# Reshaping a nanobody against a Cytophagales cupin

The starting design is a nanobody (VHH) that sits on its target, a cupin from Cytophagales, mainly through its CDR3 loop.

Target sequence: MNKEEIERGDRFMLVDAVEYTTDSITSRPIIKKLSGTVVATAFNAGKNLLEGTSPFDTLIQITEGTAQVFIESRAITLKVGEAIVIPAHMRSSMAAIARFKMVTTIIKSGYEDVS

Starting nanobody: DVQLVESGGGLVQPGGSLRLSCAASGRTVSTYRMGWFRQAPGKAREFVVAIRGDSTLNDAVSLEGRFTISRDNAKNTVYLQINSLRPEDTAVYYCASTEGSSWIIDLSEDEFDYWGQGTLVTVSS

Co-folded model of the target and the binder:
């Protein structure tokens, strides 16, 4: 089976949409359109998304393991089945103390306003 | 002011290799998310690979592991190594960076603030 694109019309486990790779962060698009994206991501232990922002709201859903999320320096632990929406333009980071997987969803119909 | 200058493009034979360079000024490559995009004739610009710290996003437009990103912090430069070149790799390749604040999670050009002029890679058919 080709791992580059999820087979349309067939069921799959979200946790299987992406696999860990050696010592890295790995992403696989589930849906990628100009109007929005759904991307599966696997973090090996010790990997981080350094502090940053997005011009869009980002829905994060944990599919395996436990993620440490920092939003404006507030620490939030997300476990499998939990989700959070990171607001557009809000400074955020993530840390993988142990490995974890997530799915992110972004809708891009227009840019989010800066408040 | 951030300036990105790509180099290393040219005409290559199928099966060959090229290393593209992106020299950055105004900001350090170690503090900014850096990535490569490409635009084939008549197509939308598409994500190839990005690096932030010691990690790499592998959502490269079905590139089969032939594309590798690296950086040299001392030279403030990122590289794209392209192996096993195919005619379908013919494109203008762009280096891009964020203002040091963007996640590269949706793998789109919307996450990048600064762009180089591009360097043309032509793979003979």
């Amino acid at each position: 089976m080709n791992k580059e694109e999820i087979e349309r019309g067939d069921r799959f486990m979200l946790v299987d949409a992406v696999e860990y790779t050696t010592d890295s962060i790995t992403s696989r698009p589930i849906i990628k359109k100009l109007s929005g994206t759904v991307v599966a991501t696997a973090f090996n232990a010790g990997k981080n998304l350094l502090e940053g922002t997005s011009p869009f709201d980002t829905l994060i859903q944990i599919t395996e393991g436990t993620a440490q999320v920092f939003i404006e320096s507030r620490a939030i632990t997300l476990k499998v089945g939990e989700a959070i929406v990171i607001p557009a333009h809000m400074r955020s980071s993530m840390a993988a103390i142990a490995r974890f997987k997530m799915v992110t969803t972004i809708i891009k119909s227009g840019y989010e306003d800066v408040s | 002011d951030v300036q990105l200058v790509e180099s290393g493009g040219g005409l290559v034979q199928p099966g060959g290799s090229l290393r593209l360079s992106c020299a950055a000024s105004g900001r350090t490559v170690s503090t900014y998310r850096m990535g490569w995009f490409r635009q084939a004739p008549g197509k939308a610009r598409e994500f190839v690979v990005a690096i932030r710290g010691d990690s790499t996003l592998n959502d490269a437009v079905s590139l089969e592991g032939r594309f590798t990103i690296s950086r040299d912090n001392a030279k403030n430069t990122v590289y794209l190594q392209i192996n096993s070149l195919r005619p379908e790799d013919t494109a203008v390749y762009y280096c891009a960076s964020t203002e040091g604040s963007s996640w590269i999670i949706d793998l789109s050009e919307d996450e990048f603030d600064y762009w180089g002029q591009g360097t043309l890679v032509t793979v003979s058919s």

Numbering is sequential along each chain rather than by an antibody scheme. The binder's Trp103 and Ile105 lie against largely nonpolar target residues, its Asp106 and Asp110 form salt bridges with target Lys108, and its Arg52 reaches target Leu49 and Leu50 from CDR2.

These structures and binding effects, however plausible, are computed and have not been measured. Each trial changes the binder and is compared with the parent sequence, meaning the best design so far.

## Trial 1: I105V

Ile105 in CDR3 rests against target Met102 and Thr104. Is I105V predicted to strengthen binding?

No, predicted binding gets far weaker, and the variant cannot be placed reliably on the target. Valine is one carbon smaller and may underfill the site in this pose.

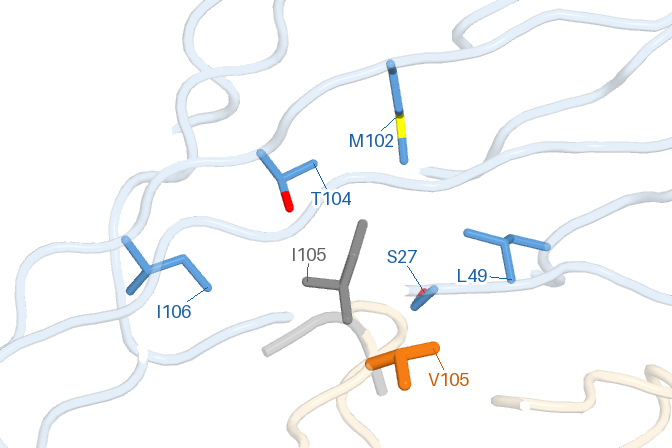
I105V near target Met102 and Thr104, with the old side chain gray, the new one orange and target residues blue. These views use one predicted model apiece and draw its polar contacts as dashes; a bond that most other predictions lack is treated as absent in the text.

## Trial 2: W103N

Trp103 in CDR3 contacts target Leu49, Gly52, Ile60, Ile86, Ser92 and Met94, and hydrogen-bonds to the Thr53 and Ser92 backbones. Would W103N leave predicted binding unaffected?

No, it would drop sharply, and no dependable pose emerges. A small polar amide probably cannot replace a broad indole ring among so many nonpolar neighbors.

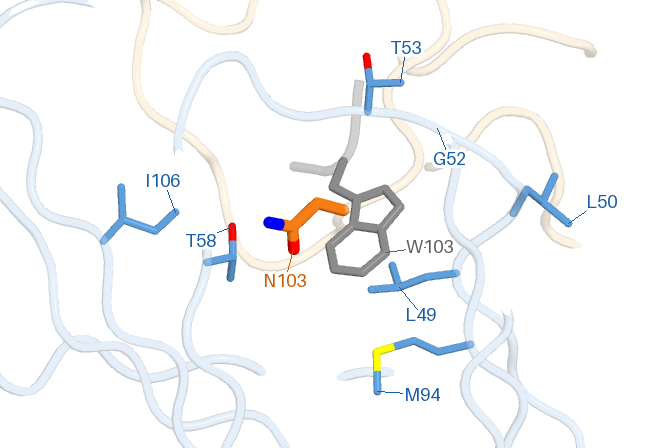
W103N laid onto the parent's pose, with target Leu49, Gly52, Thr53 and Met94.

## Trial 3: R52L

Arg52 lies against target Leu49 and Leu50 and hydrogen-bonds to the latter's backbone. What impact does R52L have on computed binding strength?

It increases, and this becomes the parent sequence. The new leucine only grazes those residues, but the pose shifts. Binder Arg33 now bonds to the Leu50 backbone, Thr56 pairs its backbone with target Ile25, and Leu57 leans on Ile25. The gain likely comes from this reseating.

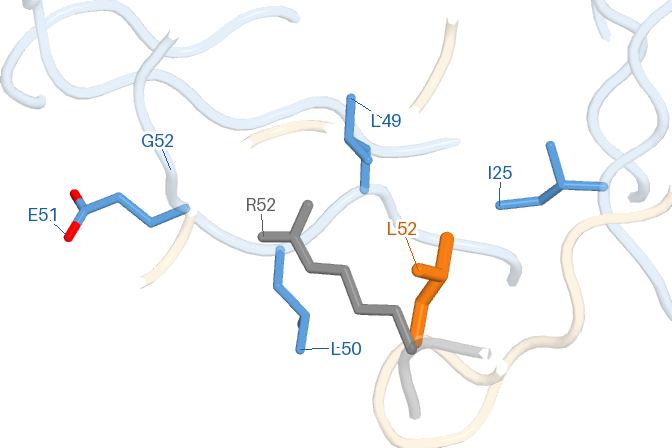
R52L with target Ile25, Leu49 and Leu50.

## Trial 4: R33G and T56S

Arg33 in CDR1 hydrogen-bonds to the backbones of target Leu50 and Glu51, and Thr56 in CDR2 pairs with Ile25. After R33G and T56S, is the nanobody expected to bind more or less avidly?

Less avidly, the prediction suggests. Ser56 keeps the pairing, but Gly33 makes no lasting contact, and the pose moves, separating Trp103 from target Gly52 and Thr53. Added flexibility may contribute, though neither change is isolated.

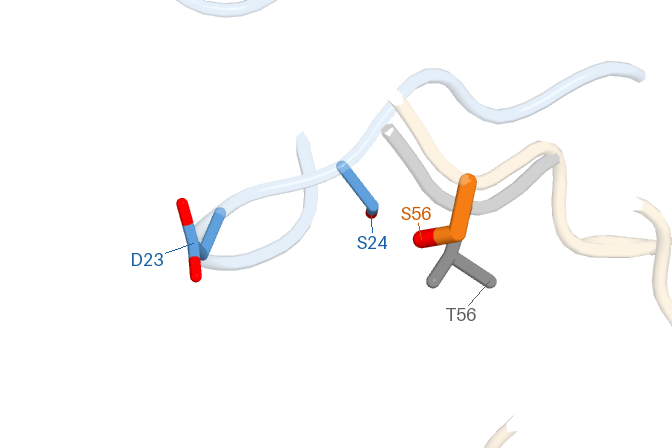
T56S beside target Asp23 and Ser24.

## Trial 5: G53A and L107F

Gly53 in CDR2 brushes target Leu50. Leu107 in CDR3 meets target Ser27 and Pro29, and its backbone bonds to Lys32. Do G53A and L107F strengthen modelled binding?

No, it becomes much weaker, with no trustworthy pose. Both changes add bulk, so either might crowd the interface.

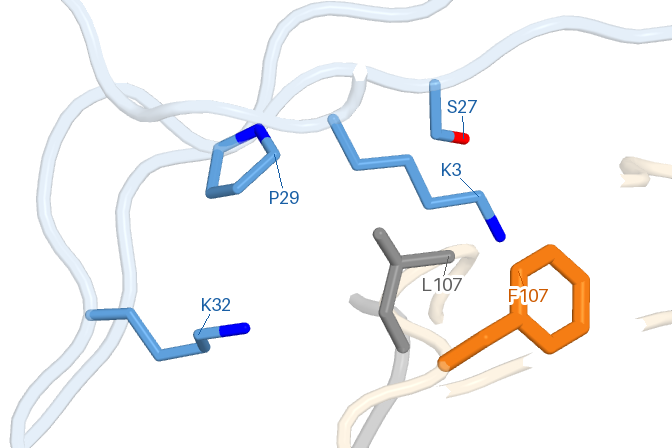
L107F among target Lys3, Ser27, Pro29 and Lys32.

## Trial 6: R33M and I105V

Arg33 still bonds to target Leu50 and Glu51. Ile105 now contacts target Thr41, Phe43 and Met102, with a backbone bond to Ser27. Is it true that R33M and I105V would leave predicted binding unaffected?

No, it would rise, and both changes are carried forward. Met33 has no stable contact, while Val105 keeps the Ser27 bond and fits against target Val39, Thr41 and Thr104. Binder Leu52 settles onto Leu49 and Leu50, and Thr56 onto Ser24, although Trp103 loses some contacts. Since I105V lowers predicted binding in trial 1, its effect probably depends on the shifted pose or on Met33.

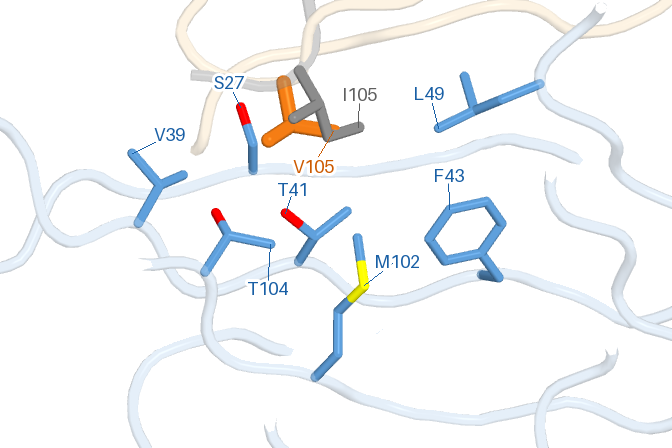
I105V with target Ser27, Val39, Thr41 and Thr104.

## Trial 7: L52F

Leu52 in CDR2 sits against target Leu49 and Leu50. How does L52F affect predicted binding strength?

It increases, giving a new parent sequence. Phe52 touches the same leucines, while Trp103 loses its contact with target Gly52. A flat ring may cover this nonpolar patch more fully.

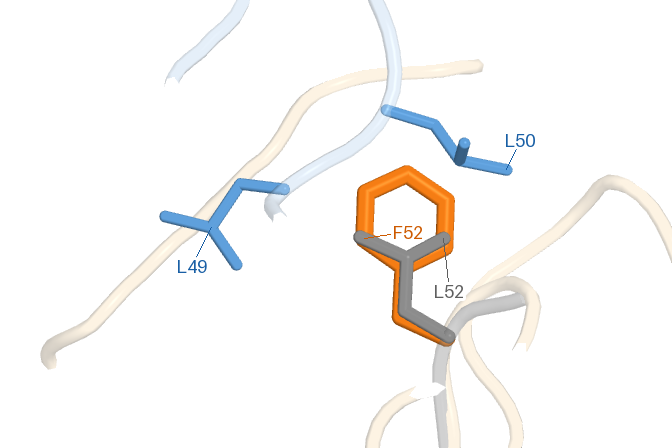
L52F beside target Leu49 and Leu50.

## Trial 8: F52V and L57F

In CDR2, Phe52 covers target Leu49 and Leu50, and Leu57 rests on Ile25. After F52V and L57F, is modelled binding more or less avid?

Far less avid, it seems. Val52 only skims Leu50, while Phe57 reaches both Ile25 and Leu49. Trp103 gains contacts, but binder Ser55 and Thr56 slip off target Lys47 and Ser24, and Val105 loses its Ser27 bond. Moving the ring may unsettle CDR2, though this trial cannot separate the changes.

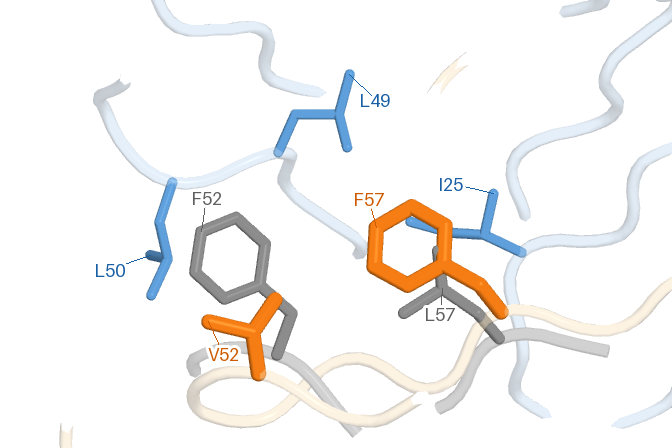
F52V and L57F with target Ile25, Leu49 and Leu50.

## Trial 9: S55D and T56D

In CDR2, Ser55 touches target Lys47 and bonds to the Asn48 backbone, while Thr56 touches Ser24 and pairs with Ile25. Are S55D and T56D expected to strengthen binding?

No, predicted binding gets much weaker, and the pose is uncertain. Adjacent carboxylates may be costly to strip of water, and could repel each other or nearby target Asp23.

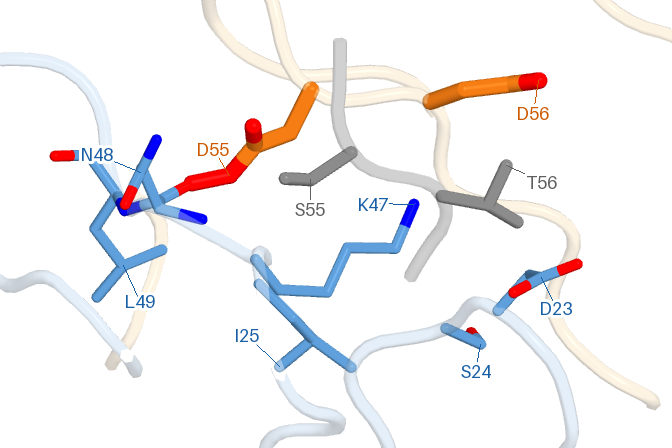
S55D and T56D near target Asp23, Ser24, Ile25, Lys47 and Asn48.

## Trial 10: N58F and S101I

Asn58 in CDR2 hydrogen-bonds to target Ser24 and pairs its backbone with Ile25 and Ser27. Ser101 in CDR3 bonds to the Glu51 and Thr53 backbones. Would computed binding be unaffected by N58F and S101I?

No, it would fall steeply, leaving no reliable placement. Neither new side chain can hydrogen-bond, and either might obstruct the close approach that backbone pairing needs.

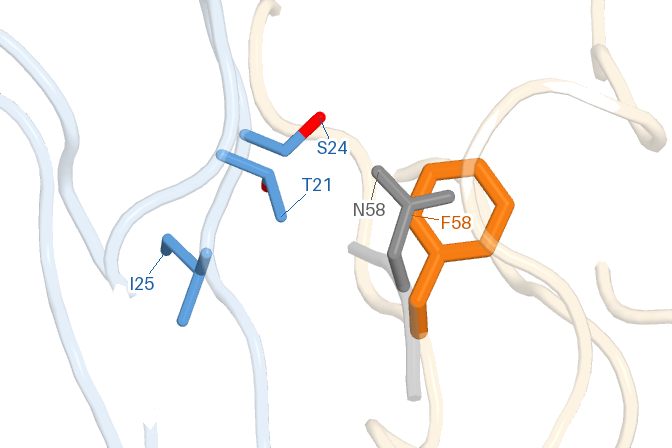
N58F near target Thr21, Ser24 and Ile25.

## Trial 11: D106Y and S108E

In CDR3, Asp106 forms a salt bridge with target Lys32, and Ser108 hydrogen-bonds to the same lysine. What do D106Y and S108E do to predicted binding strength?

It decreases greatly, and no convincing complex is found. Tyrosine cannot form the salt bridge, and an acid two positions along apparently does not compensate, though either change could be responsible.

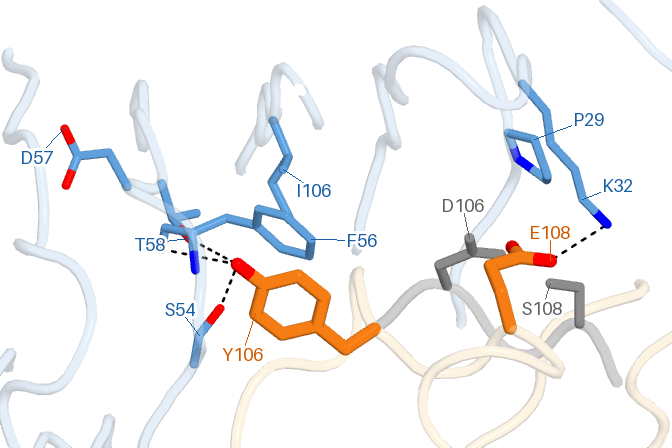
D106Y and S108E near target Pro29, Lys32 and Asp57.

## Trial 12: S101G

Ser101 in CDR3 bonds to the backbones of target Glu51 and Thr53. After S101G, is the nanobody predicted to bind more or less avidly?

Less avidly, by the prediction. Gly101 loses both bonds and only brushes target Gly52 and Thr53, although Trp103 gains contact with Ser92. The serine probably helps steady this stretch of CDR3.

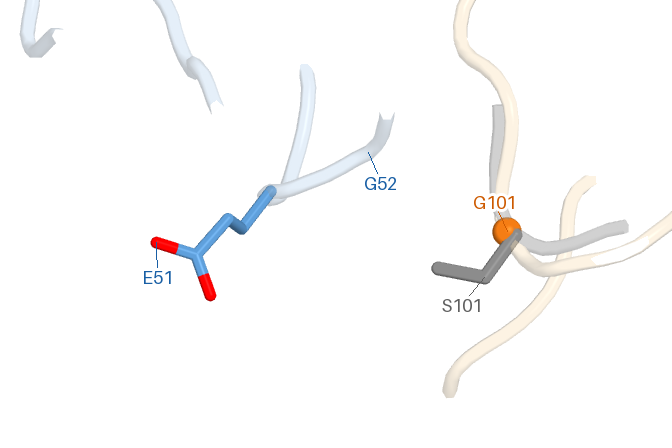
S101G beside target Glu51 and Gly52.

## Trial 13: L57I and D59H

In CDR2, Leu57 rests on target Ile25, and Asp59 lightly touches Thr26 and Ser27. Do L57I and D59H strengthen predicted binding?

No, it gets far weaker. Ile57 keeps the Ile25 contact and His59 reaches target Pro29. Binder Ser55, Val105 and Asp106 lose contact with Lys47, Val39 and Lys32 respectively, while CDR3 picks up target Thr37 and Lys108. Either change may have nudged the loops into a poorer fit.

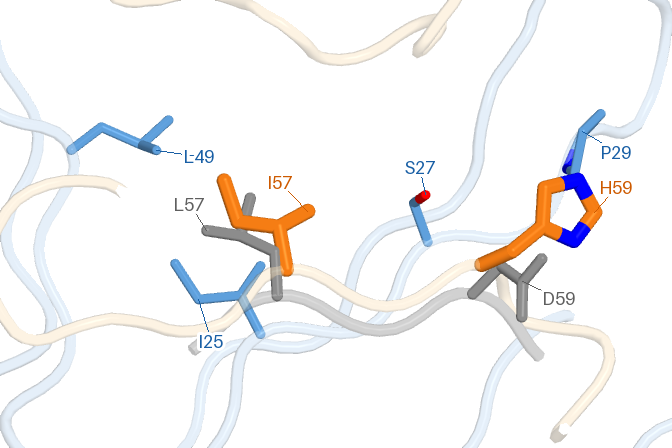
L57I and D59H with target Ile25, Ser27, Pro29 and Leu49.

## Trial 14: L57F

Leu57 again starts against target Ile25. Is it true that L57F alone would leave modelled binding unaffected?

No, it would drop a long way. Phe57 adds contact with Leu49, but binder Phe52 loses that residue, and Ser55 and Thr56 leave Lys47 and Ser24. New CDR3 contacts do not compensate. The ring seems to disturb its CDR2 neighbors, so L57F could account for trial 8 without F52V.

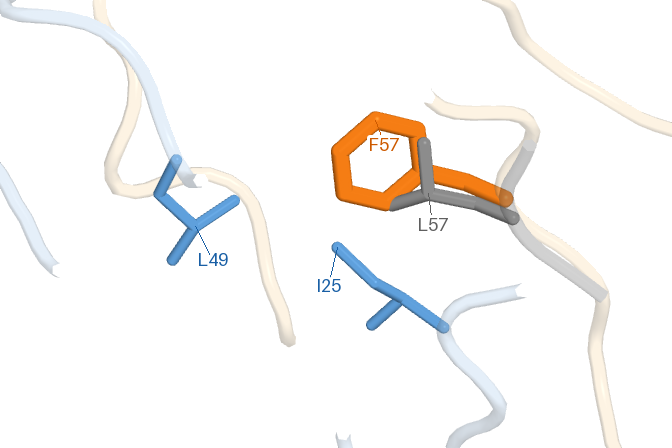
L57F beside target Ile25 and Leu49.

## Trial 15: F52H and S102G

Phe52 covers target Leu49 and Leu50, while Ser102 in CDR3 grazes Gly52, Thr53 and Ser54. What is the impact of F52H and S102G on computed binding strength?

It increases, and both enter the parent sequence. His52 keeps both leucine contacts and adds a hydrogen bond to the Leu50 backbone, while Gly102 stays marginal. A ring that can also donate a hydrogen bond plausibly suits this patch, but the glycine may contribute too.

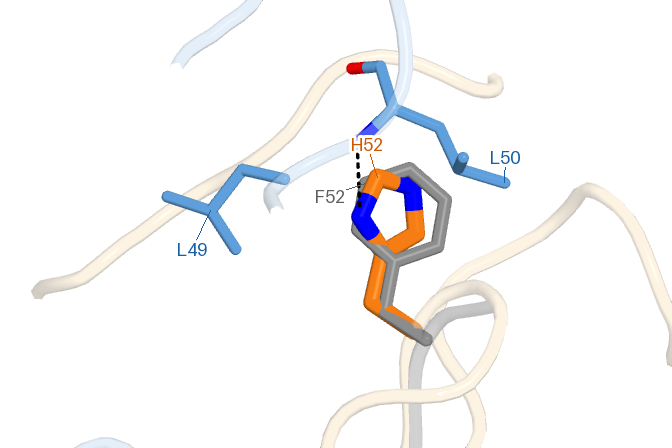
F52H beside target Leu49 and Leu50.

## Trial 16: D106E and S108N

Asp106 and Ser108 in CDR3 hold target Lys32 through a salt bridge and a hydrogen bond. After D106E and S108N, is predicted binding more or less avid?

Less avid, it seems. Glu106 lies against target Thr37 without the salt bridge, Asn108 touches Lys32 without bonding, and Val105 loses Val39 and Thr104. The negative charge is preserved, so side-chain length and geometry probably matter.

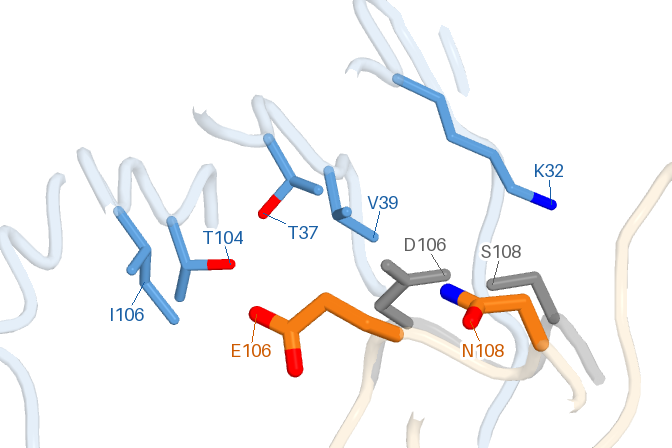
D106E and S108N with target Lys32, Thr37, Val39 and Thr104.

## The final design

The best design comes from trial 15 and differs from the start by R33M, R52H, S102G and I105V. Its interface is confidently modelled, and its predicted binding is far stronger than the starting design's.

Final nanobody: DVQLVESGGGLVQPGGSLRLSCAASGRTVSTYMMGWFRQAPGKAREFVVAIHGDSTLNDAVSLEGRFTISRDNAKNTVYLQINSLRPEDTAVYYCASTEGSGWIVDLSEDEFDYWGQGTLVTVSS

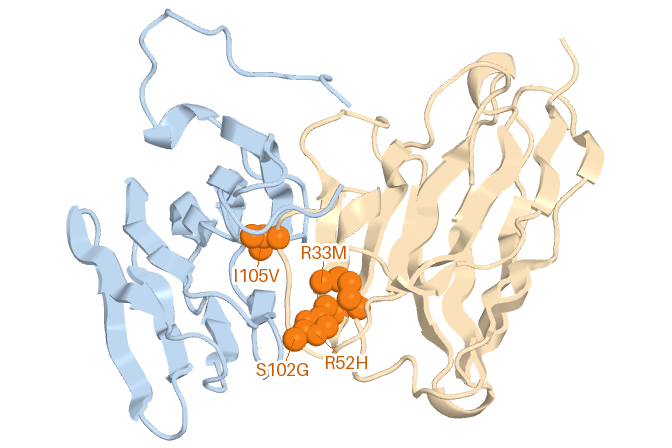
The final complex, with the target pale blue, the binder pale orange and the changed side chains as orange spheres.

## What does this target want from a binder?

The predictions favor a large aromatic anchor, binder Trp103, against target Leu49, Ile86 and Met94. Nearby, Ser101 does better than glycine, and Val105 suits target Val39 and Thr104, though valine fares poorly in the starting design.

In CDR2, they favor a ring at position 52 over target Leu49 and Leu50, with histidine adding a hydrogen bond. Binder Thr56, Asn58 and framework Ala60 pair backbones with the target strand at Ile25 and Ser27, with Leu57 resting on Ile25. Target Lys32 is best met by binder Asp106 and Ser108, supported by salt bridges from Asp110 and Glu111.

The predictions argue against a small polar residue at binder position 103, phenylalanine at 57 and glycine at 101. With less certainty about the individual changes, they also disfavor paired acids at 55 and 56, added bulk at 53 and 107, large nonpolar residues at 58 and 101, and longer side chains at 106 and 108.